# Reading an antibody interface on a DUF3168 protein

Our target was a DUF3168 domain-containing protein from Streptosporangiaceae, possibly just one domain of it. The site combined strands bearing aromatic, aliphatic and polar side chains with neighbouring loops, one of them strongly acidic.

Here is the target: MTPLPSRPLVDALLASWRAAVPDTLKIHDAQASPDAEPPYAVAYFDTGMKSGFHRDLTNDGPNELRYQITSVGATRDQAAWVADKMAAAVLGTVATVSGRRVWPAIEEGSQPVRREDDGTALFFATAQYLTRSDPT

And here is the starting antibody Fv: VH: EVQLVESGGGLVQPGGSLRLSCATSGYTFGFVSLHWMRQAPGKGLEWVAGIRLFKGKISYADSVKGRFTISVDKSKNTLYLQMNSLRAEDTAVYYCARRLLFPIIFGDGDYGVWGQGTLVTVSS VL: DIQMTQSPSSLSASVGDRVTITCRASQDIEDSLNWYQQKPGKAPKLLIYYADTLQSGVPSRFSGSGSGTDYTLTISSLQPEDFATYYCQQSGSLPRTFGAGTKVEIK

This is the structural model for those sequences.
């Protein structure tokens, strides 16, 4: 019951989503780049205990990758637009990873557009997803 | 794991100056802001100042504007609070805290990480 | 500035009791409401954020509810380690503001 490495799946998911959204919508891996101007999305992948997620004891079966997509806009409408594009990309594409069967993503939850005001207001919506994979 | 450790507190006369430091570890900068909170002895909590690390936005409570300066040295992973023209009402334990701009619903929340605090006493 | 009115200022309860603490904002904060626990000599610990979302590692006996201006923290079955002061705090606008606190004492 050895979990599959997460990095190839994360890379494939990001590539798949970036190909599925308009060029003007940048998708950031939260660990990679802070330089962003709306509209954009941020992906937070659960890759281990250091991220605060505990998958090992409950996931003896297929590899399960959980992640959050945070969709960001300068207005509520722009944030909603980003959220729609990201939901379509995440749920409407299936990544290809050599040596793996990758299943379609499942939405585990979503939260409505909320305002963040830490100086200059931003608007954001969050959704949580699960992507399963197993060796072929 | 992210840790915040404050230092630089002490006894200072009214009108004096003091610089607080908050060393950060186990963390890379991203979509976060760093803040100073304070708590006068036997009293509640008060927000003092904040700095958003991407795009550099800075904010202050009205009670400290013009007297306090918040800053970050990213190369040292250290948040600072320069406090000038100190008054008796600035006597408090000062905490640094990290805020995620976009909370991770199955991870860290808003102000999810705090330091243990450093005491500033402003007295003759 | 958004004023946060917290009640009661203190309470005494027995182990196993259900405890509720309320917090009222002077204007709508759109669920941007945090709850903290603070023990003497320690920093505040986040329990709940966005009104009802449990912080990772916090026991499920803690829950939050409310919307608009009125919010509630509930401890469903009070434990000996829960005696502390509890604060609400809004993140809907700057400056961030806190309630005055509720001291929970266990009989």

Binder residues carry HC or LC, for heavy or light chain, and unlabelled residues are the target's. Numbering is sequential along each chain. Every structure and binding effect here came from a model's assessment, not from measurement. Each trial was made from, and compared with, the best design so far: the incumbent.

## Trial 1: HC Arg52His and LC Gly92Pro/Leu94Ile

This variant was predicted to bind more weakly. HC His52 rested against Asp118 and Thr120 but lacked arginine's hydrogen bond to the Thr120 backbone. LC Pro92, which has no amide hydrogen, lost the backbone bond to Arg115, and LC Ile94 let go of Asp118. A looser hold on the acidic loop was the likely cost.

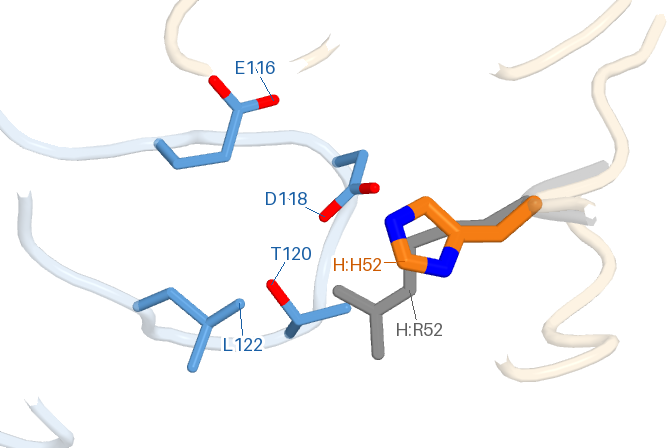
HC Arg52His near Asp118 and Thr120, with the old side chain gray, the new one orange and target residues blue. Dashes in these pictures mark polar contacts in a single prediction; the discussion ignores those that don't recur across predictions.

## Trial 2: HC Arg99Lys/Phe102Leu

These mutations were expected to reduce affinity. HC Arg99 had formed salt bridges with Glu116 and Asp118, whereas lysine reached only Glu116. HC Leu102 kept phenylalanine's partners, Thr70, Val72 and Phe124, but nearby HC Ile105 lost its backbone bond to Gln68.

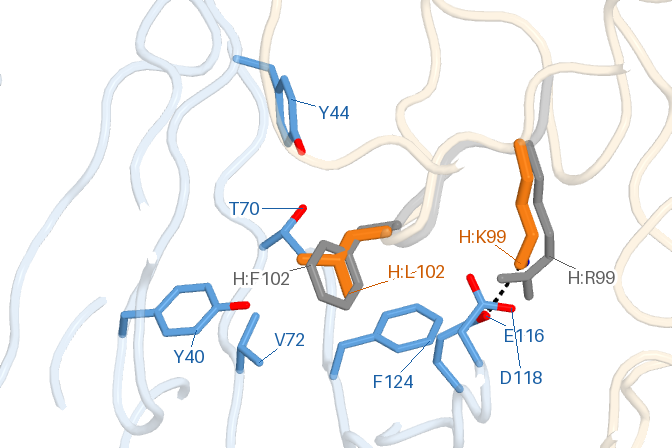
HC Arg99Lys/Phe102Leu with Val72, Glu116, Asp118 and Phe124.

## Trial 3: HC Phe102Thr and LC Arg96Asn

By the model, binding became far less likely. The variant could not be placed reliably, so we have only the old contacts to reason from. The mutations removed both a ring lying against the strands and a charge paired with Asp118, plausibly loosening separate anchors at once.

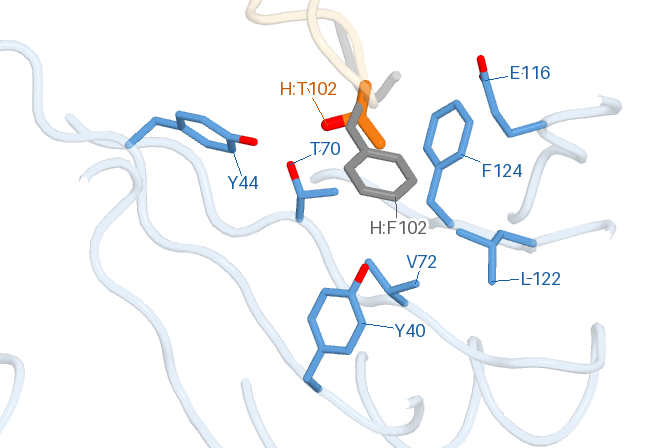
HC Phe102Thr with Thr70, Val72 and Phe124.

## Trial 4: HC Phe31Thr/Leu101Ala and LC Ser56Arg

The prediction was weaker binding. HC Phe31 had nestled among Pro34, Ala36, Tyr40 and Val42, where the smaller threonine found no lasting contact. HC Ala101 still touched Glu116, and LC Arg56 newly reached Lys50, apparently without making up for the missing ring.

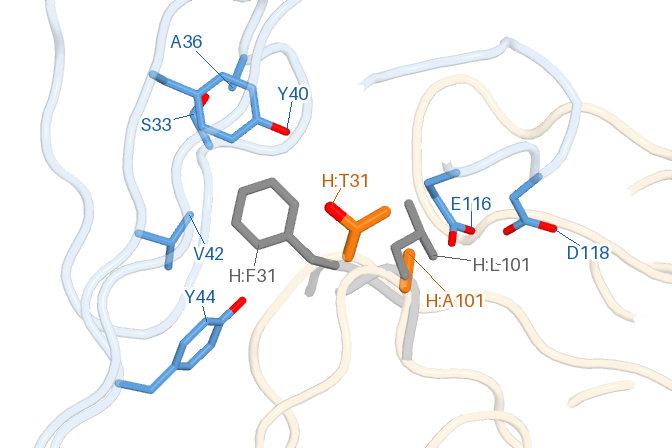
HC Phe31Thr/Leu101Ala with Ala36, Tyr40, Val42 and Glu116.

## Trial 5: HC Phe102Ile and LC Ser56Asn

Expected affinity fell sharply. HC Ile102 kept Thr70 and Phe124 but lost Val72, while HC Phe31 slid from Pro34 and Ala36 toward Ala32. Since LC position 56 had no stable contact either way, I suspect the branched isoleucine fitted poorly where a flat ring had been.

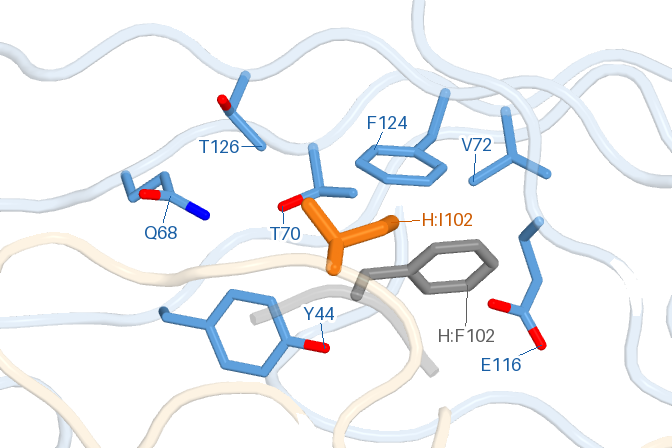
HC Phe102Ile with Thr70, Val72 and Phe124.

## Trial 6: HC Val32Thr and LC Gly92Phe/Arg96Tyr

The model judged this design less likely to bind. LC Tyr96 replaced the salt bridge to Asp118 with a hydrogen bond, and LC Phe92 traded a backbone bond to Arg115 for packing. HC position 32 stayed out of contact. Weaker polar attachment to the loop may explain the result.

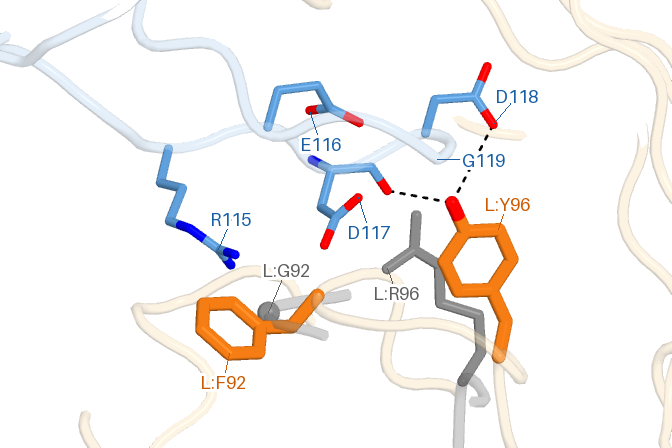
LC Gly92Phe/Arg96Tyr with Arg115, Asp117 and Asp118.

## Trial 7: HC Phe106Tyr and LC Tyr50Met

This pair was predicted to weaken binding. HC Phe106 had lain against Tyr67, Gln68 and Gln128; tyrosine only grazed His54 and Arg55, perhaps displaced by its hydroxyl. LC Met50 retained Arg114 but lost Phe124, so both positions surrendered packing on the strands.

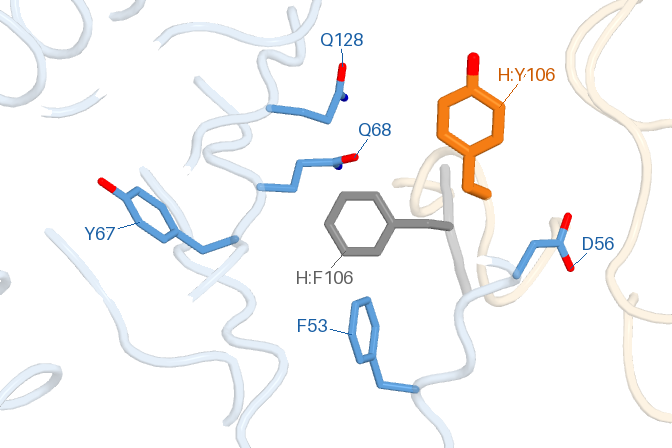
HC Phe106Tyr with Tyr67, Gln68 and Gln128.

## Trial 8: HC Phe102Glu/Ile105Leu and LC Tyr50Leu

This combination was far less likely to bind, by the model. No trustworthy pose emerged. Burying a carboxylate against Val72 and Phe124, near an acidic loop, would probably be costly, though we cannot separate that from the other mutations.

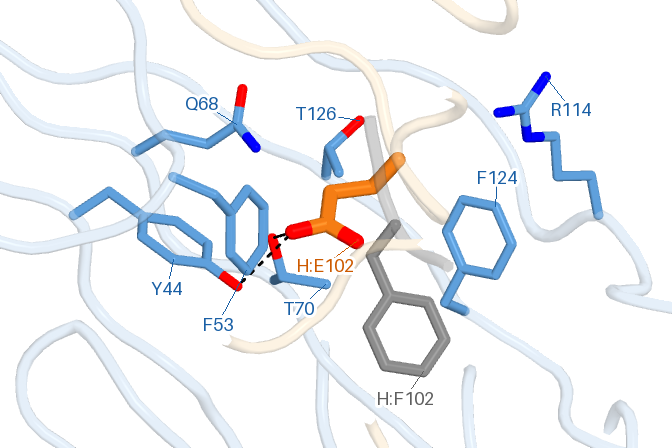
HC Phe102Glu with Tyr44, Thr70 and Phe124.

## Trial 9: HC Ser33Tyr/Lys57Arg and LC Arg96Leu

Predicted to bind more tightly, this design became the incumbent. HC Arg57 hydrogen-bonded to the Gly119 backbone, where lysine had merely brushed the loop. Yet HC Tyr33 gave up serine's bond to Asp118, and LC Leu96 lost arginine's links to Asp117 and Asp118. The whole pose shifted, and these contacts alone do not explain the gain.

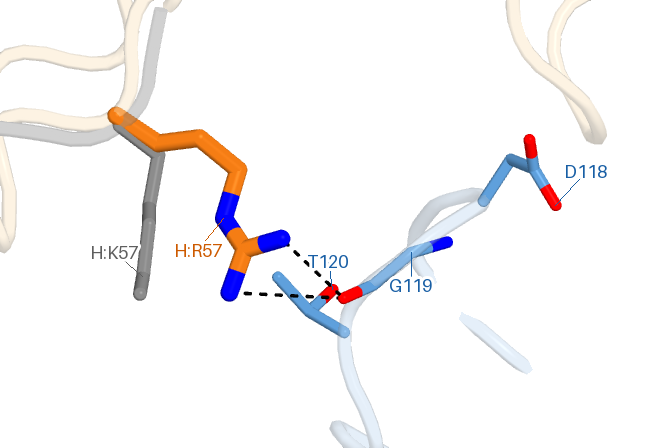
HC Lys57Arg with Asp118, Gly119 and Thr120.

## Trial 10: HC Tyr27Asp/Phe31Tyr and LC Ser32Asn

Predicted affinity hardly moved, and the incumbent stayed. HC Tyr31 kept Pro34 and bonded to the Ser33 backbone but left Val42. HC Asp27 lost contact with Met49, and LC Asn32, like serine, only skimmed the loop. Gains and losses seemed to cancel.

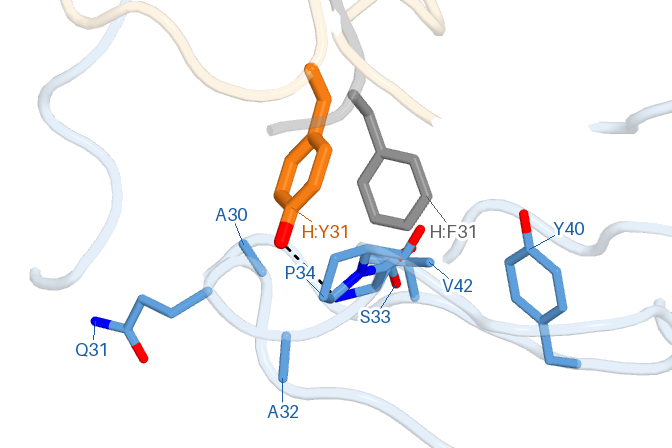
HC Phe31Tyr with target Gln31, Ser33, Pro34 and Val42.

## Trial 11: HC Phe102Tyr/Ile105Pro/Gly109Asn and LC Gly92Phe

Together these were expected to enhance affinity, and all were carried forward. HC Tyr102 preserved the ring's packing while adding hydrogen bonds to Tyr40 and Glu116. That is sensible chemistry for a greasy patch with a polar rim. HC Asn109 gained a bond to Tyr44, and LC Phe92 now packed against Arg115 without sacrificing the backbone bond. HC Pro105 kept Gln128 but lost the bond to Gln68. No single mutation can claim the credit.

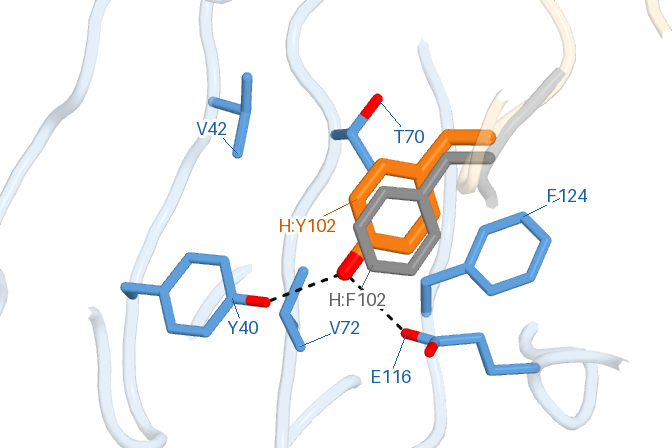
HC Phe102Tyr with Tyr40, Val72, Glu116 and Phe124.

## Trial 12: HC Phe31Leu/Tyr33Glu/Leu101His and LC Tyr50Glu

Much weaker binding was predicted, with no dependable pose. The outgoing tyrosines had touched Asp117 or Asp118, so glutamates there probably met repulsion. Removing the HC Phe31 ring from beside Pro34 and Tyr40 may have compounded the problem.

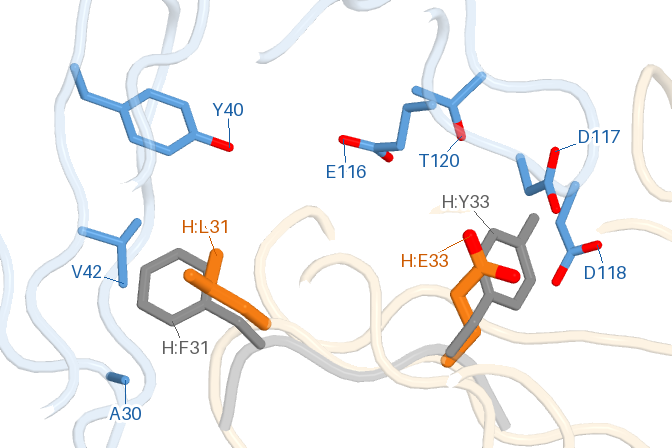
HC Phe31Leu/Tyr33Glu, overlaid on the incumbent's pose, with Tyr40, Val42 and Asp118.

## Trial 13: HC Tyr33Ser/Lys55Arg

This pair was expected to reduce affinity greatly. HC Arg55 kept the Glu37 salt bridge and added a bond to the Ala36 backbone. HC Ser33, however, lost tyrosine's packing on Asp118, and HC His35 lost that aspartate too. The missing tyrosine seems the likelier cause, although it was not tested alone.

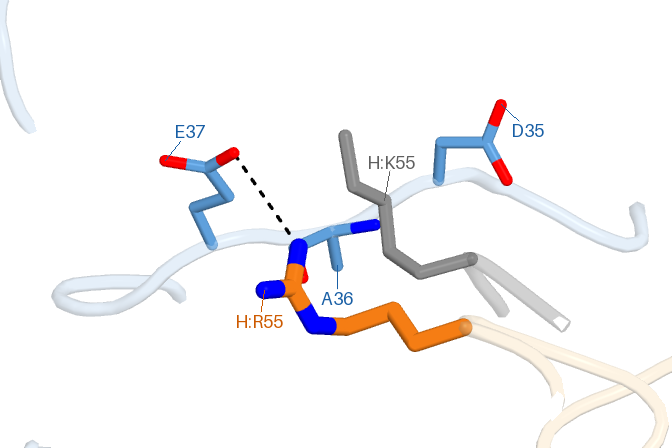
HC Lys55Arg with Asp35, Ala36 and Glu37.

## Trial 14: HC Tyr111Trp and LC Leu94Ile

The model found this variant about as likely to bind, so the incumbent remained. Each replacement did its predecessor's job: HC Trp111 grazed Asp117, and LC Ile94 leaned on Asp118.

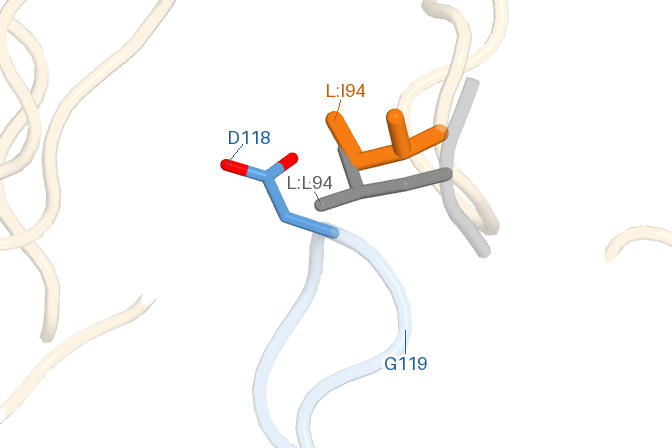
LC Leu94Ile with Asp118 and Gly119.

## Trial 15: HC Leu101Ile/Pro105His

Tighter binding was predicted, and both mutations were kept. HC His105 restored the backbone bond to Gln68, plausibly by supplying the amide hydrogen proline lacks, and touched Gln111 as well as Gln128. HC Ile101 settled against Glu116, which leucine had scarcely reached in the incumbent.

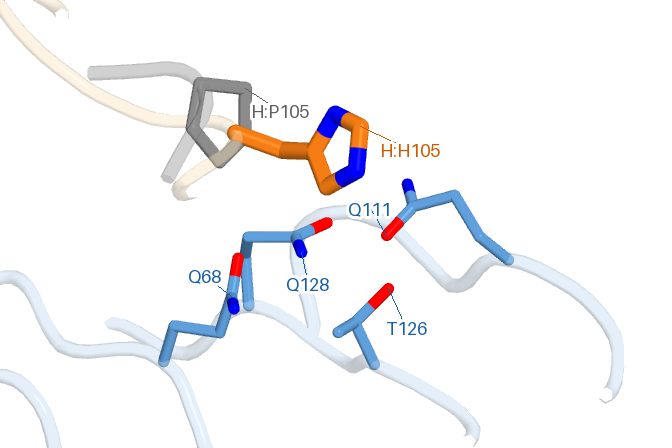
HC Pro105His with Gln68, Gln111 and Gln128.

## The accumulated mutations

Trial 15 gave the best design, predicted to bind far more tightly than the start, with a confidently modelled interface. It carried HC Ser33Tyr/Lys57Arg/Leu101Ile/Phe102Tyr/Ile105His/Gly109Asn and LC Gly92Phe/Arg96Leu.

Here is its sequence: VH: EVQLVESGGGLVQPGGSLRLSCATSGYTFGFVYLHWMRQAPGKGLEWVAGIRLFKGRISYADSVKGRFTISVDKSKNTLYLQMNSLRAEDTAVYYCARRLIYPIHFGDNDYGVWGQGTLVTVSS VL: DIQMTQSPSSLSASVGDRVTITCRASQDIEDSLNWYQQKPGKAPKLLIYYADTLQSGVPSRFSGSGSGTDYTLTISSLQPEDFATYYCQQSFSLPLTFGAGTKVEIK

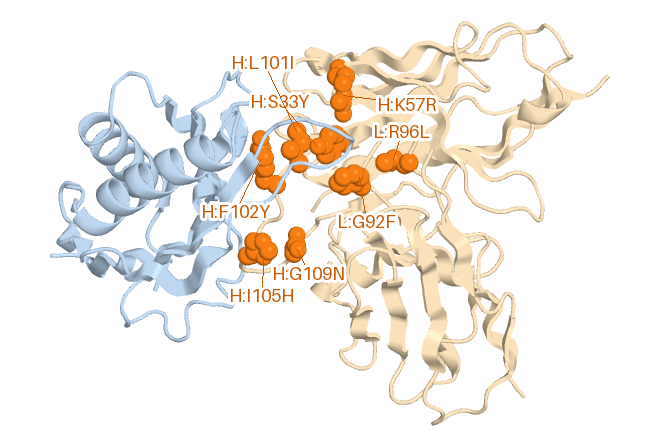
The final complex, with the target pale blue, the binder pale orange and side chains changed from the start as orange spheres.

So what did this target want? On and beside the strands, the predictions favored aromatic rings: tyrosine or phenylalanine at HC 31 and HC 102, phenylalanine at HC 106 and tyrosine at LC 50. The best design also held Gln68 through the backbones of HC Pro103 and HC His105.

Around the acidic loop, they favored tyrosine at HC 33, arginines at HC 52, HC 57 and HC 99, and backbone hydrogen bonding from LC 92. Not every salt bridge was needed, since LC Arg96 was dispensable in the shifted pose.

The predictions argued against small, aliphatic or acidic residues at HC 102, against losing the ring at HC 31, and against carboxylates facing Asp117 and Asp118. Because mutations always came in groups, take each of these preferences as an inference.